The target was the Phage ABA sandwich domain-containing protein from Desulfovibrionaceae.

Target sequence: MPDAKIEKVEKQLQQVFGDEMPANPTKDISAALQLAECLEAKGFSFAMKDCCPKSLDDSLWRAVFSKDETKFMAEDAQSAVAICVAAVDALSSE

Starting nanobody binder, numbered sequentially along the chain: DVQLVESGGGLVQPGGSLRLSCAASESISSSRFMAWYRQGPGEQRELVAVIYSNGFAYYADSVKGRFTISRDNAKNMVYLLMSNLRPEDTAVYYCNRLGRGPWGQGTQVTVSS

In silico complex, binder last:
Amino acid sequence: MPDAKIEKVEKQLQQVFGDEMPANPTKDISAALQLAECLEAKGFSFAMKDCCPKSLDDSLWRAVFSKDETKFMAEDAQSAVAICVAAVDALSSE
Amino acid sequence: DVQLVESGGGLVQPGGSLRLSCAASESISSSRFMAWYRQGPGEQRELVAVIYSNGFAYYADSVKGRFTISRDNAKNMVYLLMSNLRPEDTAVYYCNRLGRGPWGQGTQVTVSS
């Protein structure tokens, strides 16, 4: 994922969560999952899938937030990034 | 906050196996994520594995294929089955809700010949 897109996602997450934002959510899977818990508290459902579970060379993760029959999906080689992009999309729709 | 008590650590030879247990003081059925972390000597605590309420599991690359995380909501237990252990797995292991709430004392795993 390009650095400019990561910076935009982090800026958008910071704008929503402020001081409550976990540190480095695009780089730390634990922090990204904490964001997923925050969205669940806001009424979203969260799901995640390893799209390349048998490959050692390729990595693709899909993260999905759902609310009121609407789905917000993102895919990325890094699981934390997939979660953060999907989260920003979900939060921006409200 | 939920109290979490780790057990099952010990001294084991390289290539050995251990099963760690985490007992919760309250129901964990509403906790979406339960996790194992570890902290080696002089190192920061690092994520080892996560188990989601639907059974999906995430593993750090360093343990993938060797460790298995599981949960038993009826017993309020989280487990970490560790196989093919190596000296670099030596650490204090902690169970937690993704770094939220208080940390337990942990359980020491030492892998040495």
């Amino acid at each position: 994922m390009p650095d400019a897109k990561i910076e935009k996602v982090e800026k958008q997450l910071q704008q929503v969560f402020g001081d409550e934002m976990p540190a480095n959510p695009t780089k730390d899977i634990s922090a990204a999952l904490q964001l997923a818990e925050c969205l669940e508290a806001k009424g979203f459902s969260f799901a995640m899938k390893d799209c390349c579970p048998k490959s050692l060379d390729d990595s693709l993760w899909r993260a999905v937030f759902s609310k009121d029959e609407t789905k917000f999906m993102a895919e990325d080689a890094q699981s934390a990034v997939a979660i953060c992009v999907a989260a920003v999309d979900a939060l921006s729709s409200e | 906050d939920v109290q979490l008590v780790e057990s099952g650590g010990g001294l084991v030879q390289p290539g050995g196996s251990l099963r760690l247990s985490c007992a919760a003081s309250e129901s964990i059925s509403s906790s979406r994520f339960m996790a194992w972390y570890r902290q080696g000597p002089g190192e920061q605590r690092e994520l080892v594995a996560v188990i989601y309420s639907n059974g999906f599991a995430y593993y750090a690359d360093s343990v993938k294929g060797r460790f298995t995380i599981s949960r038993d909501n009826a017993k309020n237990m989280v487990y970490l089955l560790m196989s093919n252990l190596r000296p670099e797995d030596t650490a204090v292991y902690y169970c937690n809700r993704l770094g939220r709430g208080p940390w337990g004392q942990g359980t020491q795993v030492t892998v040495s010949s």

All structures and binding effects described here were computed, and none was measured.

The first step, R32→K + F33→L + R100→E, replaced binder arginines that formed salt bridges with target E40 and E37, respectively, and a ring lying against target L33, E37 and F46. After these replacements, the binder was predicted to bind more loosely than the starting design. No reliable complex emerged, but a glutamate at 100 may have been repelled by target E37.

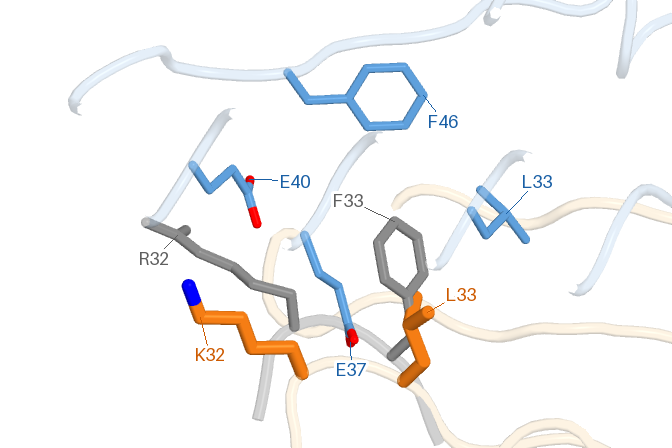
F33→L and R32→K with target L33, E37, E40 and F46; old side chains are gray, new ones orange and target residues blue. The close-ups each come from a single predicted structure, whose polar contacts are dashed; the text goes by what most predictions agree on, which may be fewer bonds.

In A57→T + Y58→F, the alanine had no lasting target contact, while the tyrosine rested on target I29 and W61. Assuming the binder acquired both, the complex was predicted to be about as stable as before, so the starting design remained the current lead. T57 made no lasting contact either, and F58 kept both partners, suggesting that the hydroxyl was dispensable.

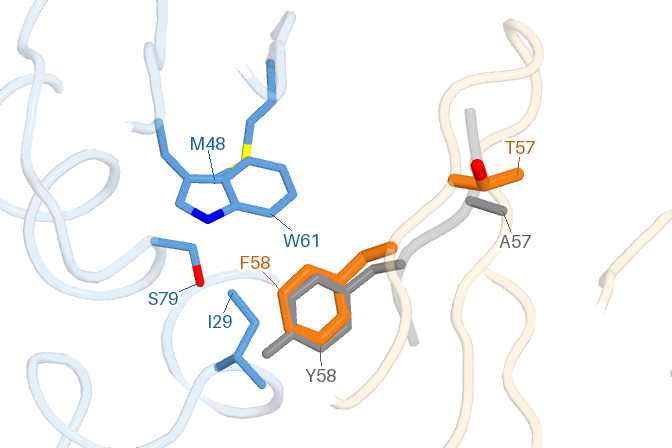
Y58→F and A57→T with target I29, M48, W61 and S79.

F33→I + Y58→F altered the rings touching target L33, E37 and F46 and target I29 and W61, respectively. The binder showed a large predicted loss in affinity relative to the current lead. Its position was uncertain, but since F58 had been tolerated, suspicion fell on the binder's I33, probably too compact to replace a flat ring.

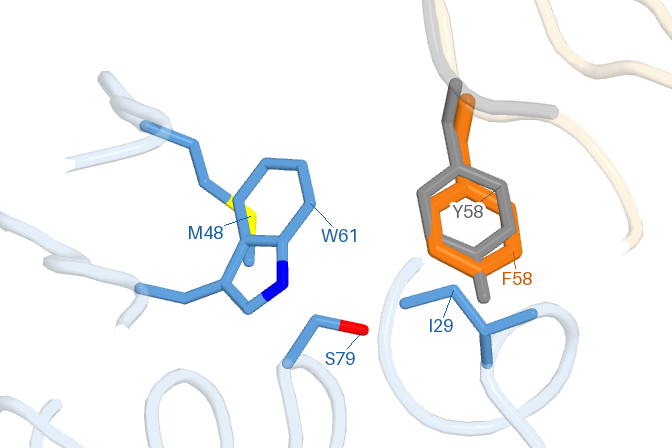
Y58→F with target I29, M48, W61 and S79.

V50→P + Y58→L changed a valine touching target L33 and the tyrosine on target I29 and W61. With this pair, the binder's modelled hold loosened greatly. No dependable pose was found; proline may have distorted the binder's strand, or leucine covered too little surface.

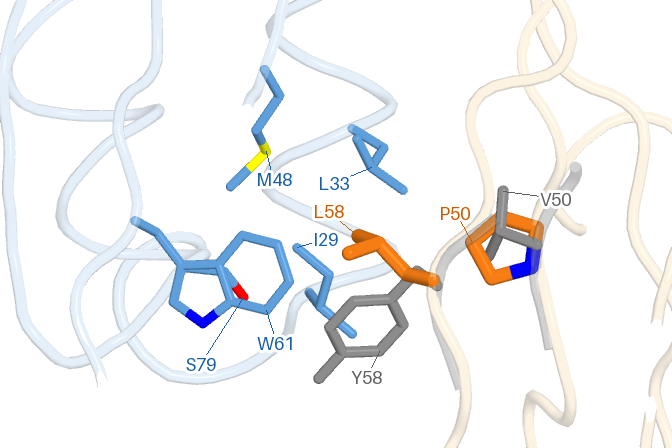
Y58→L and V50→P with target I29, L33, M48, W61 and S79.

Next, R32→Y + A57→T + Y58→R replaced the salt bridge partner of target E40, a noncontacting alanine and the ring on target I29 and W61. Afterwards the binder was expected to bind much more loosely. The complex could not be modelled with confidence, though a charge at 58 would plausibly suit that nonpolar patch poorly.

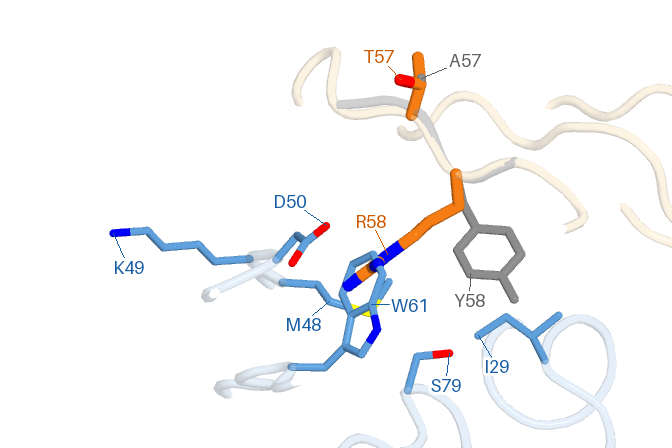
Y58→R and A57→T, overlaid on the earlier pose, with target I29, M48, D50 and W61.

R32→P + L98→A involved the same arginine and a leucine that touched target L33 and hydrogen-bonded through its backbone to target Q34. With both, the complex was expected to be less stable. No trustworthy pose resulted, leaving reduced nonpolar contact at 98 and a constrained backbone at 32 as possible causes.

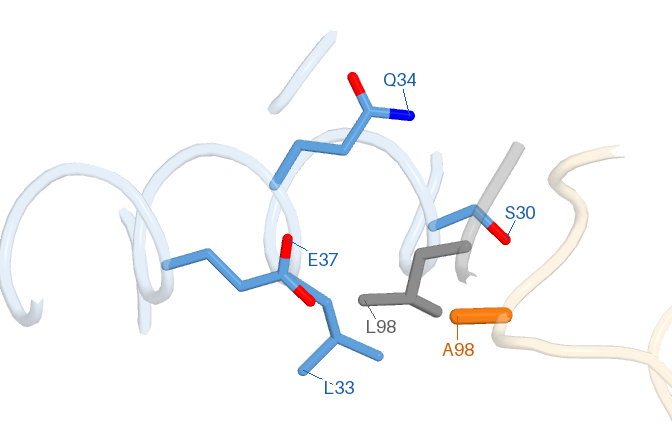
L98→A with target S30, L33, Q34 and E37.

R32→Y + M34→L + Y52→S replaced the arginine paired with target E40, a methionine without lasting contact, and a tyrosine that hydrogen-bonded to target E40 and touched target F46. The binder showed a predicted gain in affinity and became the current lead. Y32 only grazed target E37, and neither L34 nor S52 engaged the target steadily. However, the binder's F33 left target L33, gaining contact with target A36 and E40 and a backbone hydrogen bond to target E37. Removing bulk near target E40 may have let the ring settle against the helix, although no single replacement could be credited.

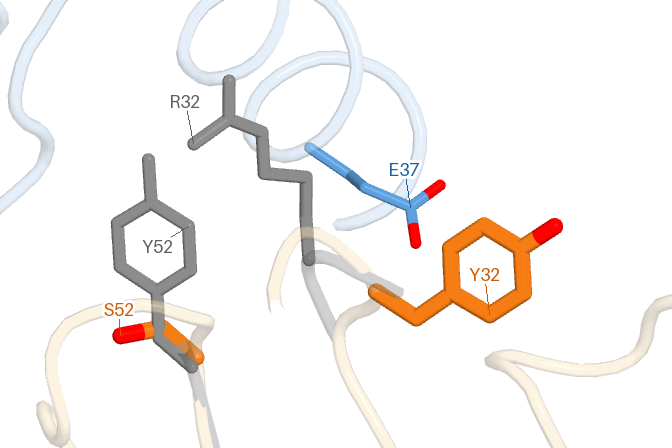
Y52→S and R32→Y with target E37, the old binder overlaid on the new pose.

Y32→W + F33→T + S53→I changed the tyrosine grazing target E37, the ring against target A36, E37, E40 and F46, and a serine hydrogen-bonded to target E40. The predicted hold loosened sharply. The pose was unreliable, but threonine could hardly have filled the ring's space, and isoleucine had no hydroxyl for the carboxylate.

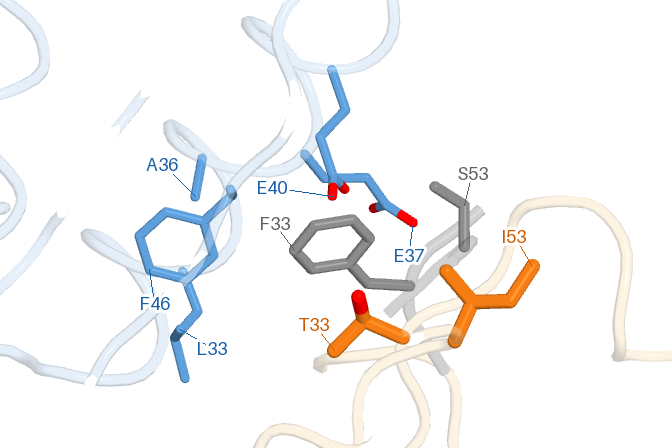
F33→T and S53→I with target L33, A36, E37, E40 and F46.

In S31→T + S53→F + R97→I, the original residues respectively brushed target E37, hydrogen-bonded to target E40 and formed a salt bridge with target E37. After this step, the binder was predicted to bind far more loosely. None of the new residues made steady contact, and the binder's F33 lost its backbone bond. Its Y32 gained a hydrogen bond to target E40, apparently too little compensation for the lost polar anchors.

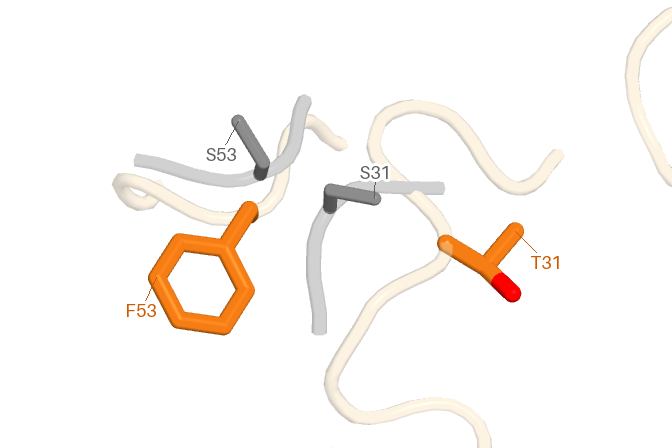
S53→F and S31→T, the old binder overlaid on the new pose, with no target residue near enough to draw.

S52→L + F56→S replaced a serine without lasting contact and a phenylalanine lying on target F46 and M48. Assuming the binder acquired both, the complex was predicted to be much more stable, and this design became the current lead. L52 took over target F46 and M48, while S56 made no steady contact. The binder's F33 regained target L33, though its N54 lost a hydrogen bond to target E40. The hydrophobic patch was perhaps better covered from position 52, but the two replacements were not tested separately.

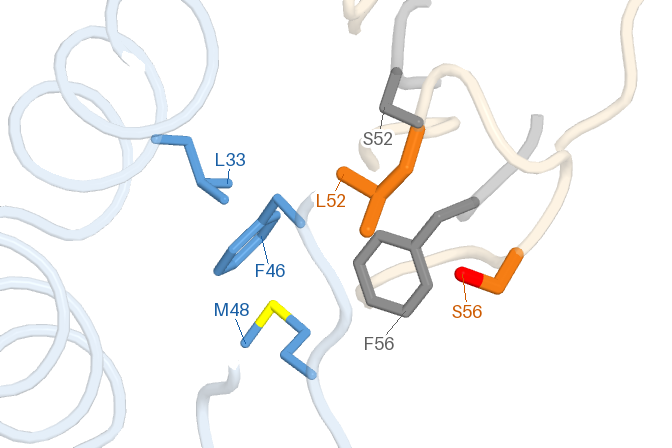
S52→L and F56→S with target L33, F46 and M48.

S53→G + R97→I altered the hydrogen bond donor to target E40 and the salt bridge partner of target E37. The binder showed a large computed loss in affinity against the current lead. Neither new residue engaged the target, probably leaving both glutamates less well satisfied.

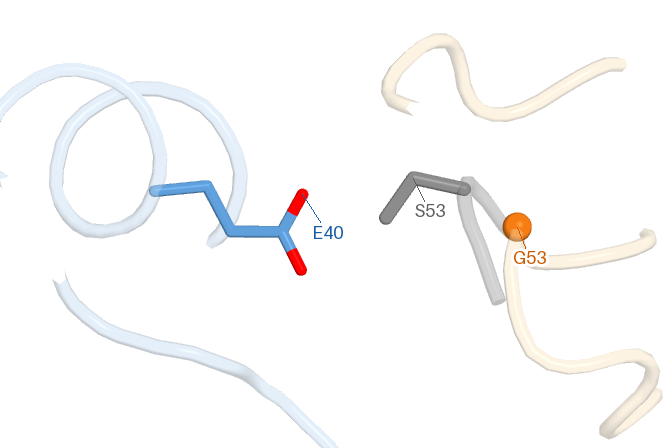
S53→G with target E40.

Y58→V + L98→N replaced the ring spanning target I29, M48 and W61 and the leucine against target L33 and Q34. With these, the modelled hold weakened greatly. V58 reached only target W61, and N98 merely skimmed target S30, L33 and Q34. The binder's F33, S53 and R97 also lost their polar bonds, suggesting that nonpolar contacts had helped keep those groups aligned.

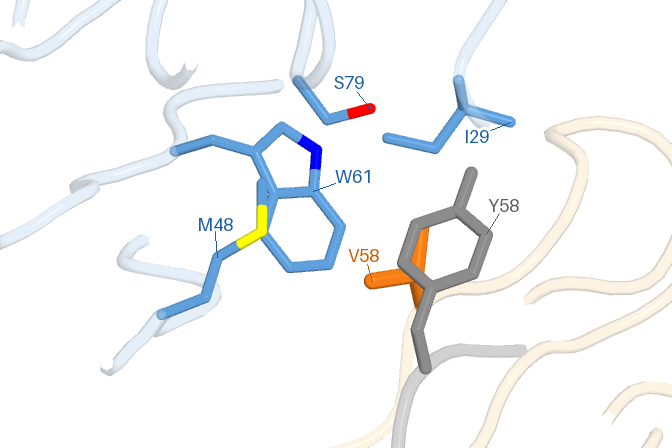
Y58→V with target I29, M48, W61 and S79.

L52→V + L98→Y changed the leucines touching target F46 and M48 and target L33 and Q34, respectively. The binder was then expected to bind much more loosely. No convincing complex was obtained; valine may have been too short, or tyrosine too bulky beside the helix.

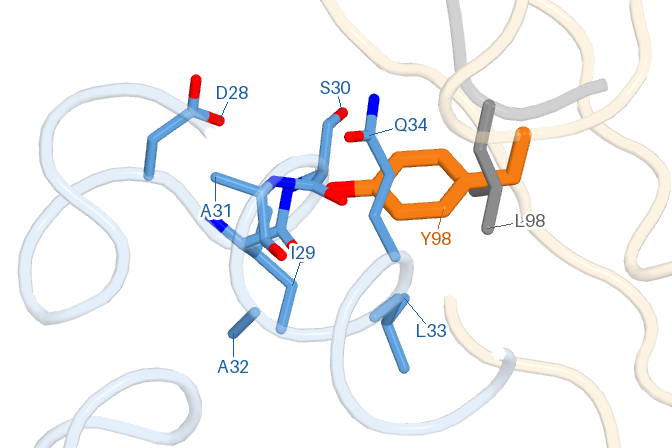
L98→Y, overlaid on the earlier pose, with target I29, S30, L33 and Q34.

Y32→P + L34→M + L52→Y replaced the tyrosine grazing target E37, a noncontacting leucine and the leucine on target F46 and M48. The resulting complex was expected to be far less stable. P32 rested on target E37, and M34 made no steady contact. Y52 touched target F46 and hydrogen-bonded to its backbone and to target E40, but missed target M48. The binder's F33 and S53 lost their hydrogen bonds, so the tyrosine may have displaced more useful interactions.

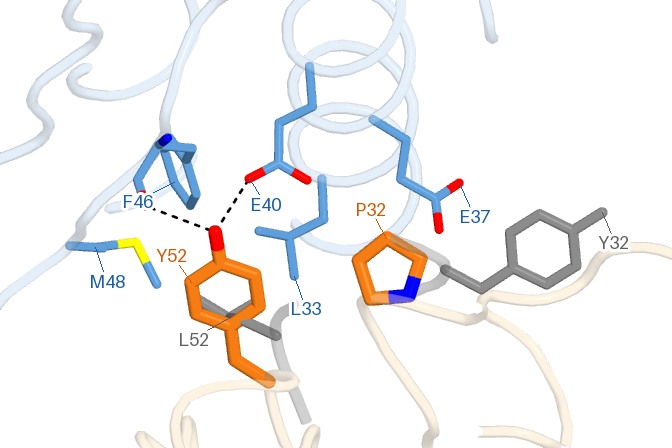
L52→Y and Y32→P with target L33, E37, E40, F46 and M48.

F33→W + R97→N + R100→F changed the ring touching target L33, A36, E37, E40 and F46, and both arginines paired with target E37. The binder showed a steep predicted loss in affinity. W33 kept the ring's neighbours but not the backbone bond, N97 scarcely reached target E37, and F100 retained only contact with target Q34. Losing both salt bridges was a plausible cause, though the larger ring may have contributed.

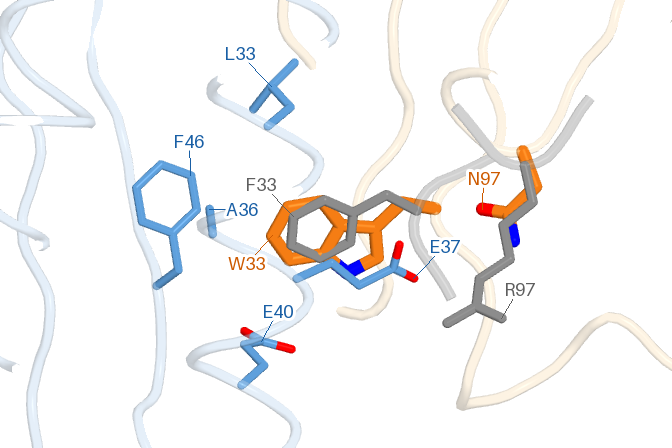
F33→W and R97→N with target L33, A36, E37, E40 and F46.

S53→G + R97→P again replaced the partners of target E40 and E37. The computed hold loosened greatly. Neither new residue made lasting contact, consistent with a need for these polar bonds, whose separate contributions remained unresolved.

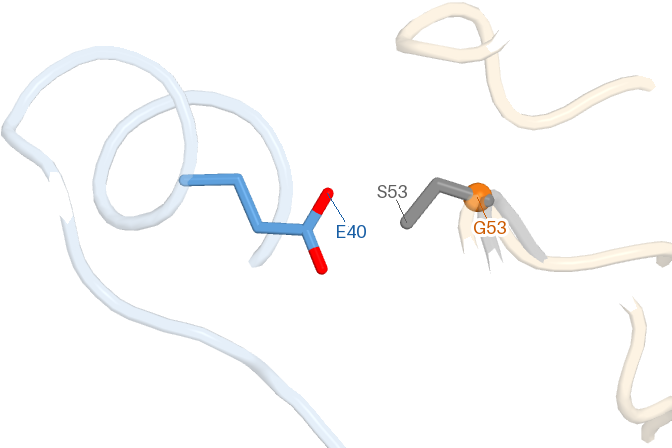
S53→G with target E40.

Y32→P + L52→Y revisited the residues touching target E37 and target F46 and M48, this time retaining the binder's L34. After this pair, the binder was predicted to bind far more loosely. P32 again met target E37 and Y52 bonded to target E40 and F46, while F33 and S53 lost their hydrogen bonds. The earlier predicted loss therefore did not require L34→M.

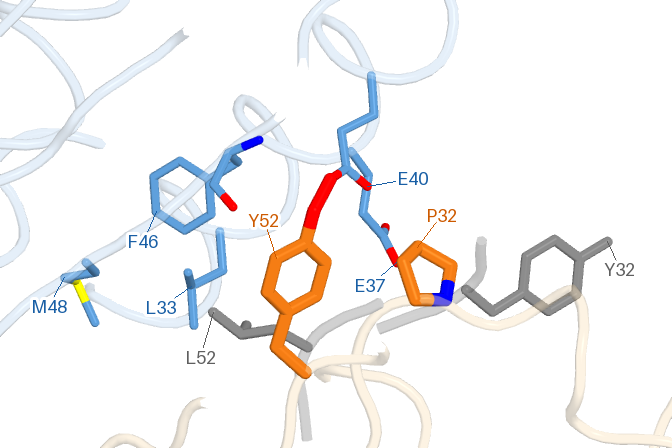
L52→Y and Y32→P with target L33, E37, E40, F46 and M48.

N54→Y + L98→K replaced an asparagine lightly touching target F46 and A47 and the leucine against target L33 and Q34. With both, the complex was predicted to be much less stable. No reliable pose emerged, but lysine, like the other alternatives at 98, may have fitted poorly against target L33.

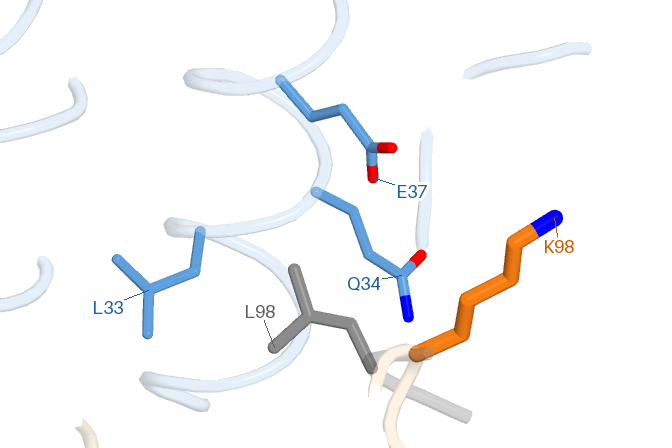
L98→K with target L33, Q34 and E37.

The best design overall carried R32→Y + M34→L + Y52→L + F56→S. Its interface was modelled with confidence, and it was predicted to bind far more tightly than the starting design.

Final sequence: DVQLVESGGGLVQPGGSLRLSCAASESISSSYFLAWYRQGPGEQRELVAVILSNGSAYYADSVKGRFTISRDNAKNMVYLLMSNLRPEDTAVYYCNRLGRGPWGQGTQVTVSS

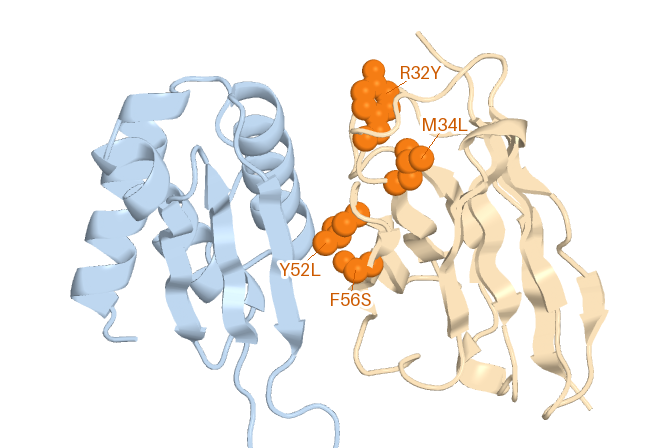
The final complex, with the target pale blue, the binder pale orange and side chains differing from the start as orange spheres.

The predictions favored a binder that covered the target's nonpolar surface with well-sized side chains: phenylalanine at 33 against the helix and target F46, leucine at 52 on target F46 and M48 (alongside serine at 56), an aromatic ring at 58 over target I29, M48 and W61, and leucine at 98 against target L33 and Q34. They also favored polar partners for the acidic residues, with serine at 53 for target E40 and arginines at 97 and 100 for target E37. The binder's Y37, L47, V50 and K64 completed the interface, meeting target S30, I29, L33 and D50, respectively. Although these inferences came from combined replacements, the predictions argued against resizing 33 or 98, losing the ring at 58, restoring tyrosine at 52 with proline at 32, and stripping away the partners of target E37 and E40.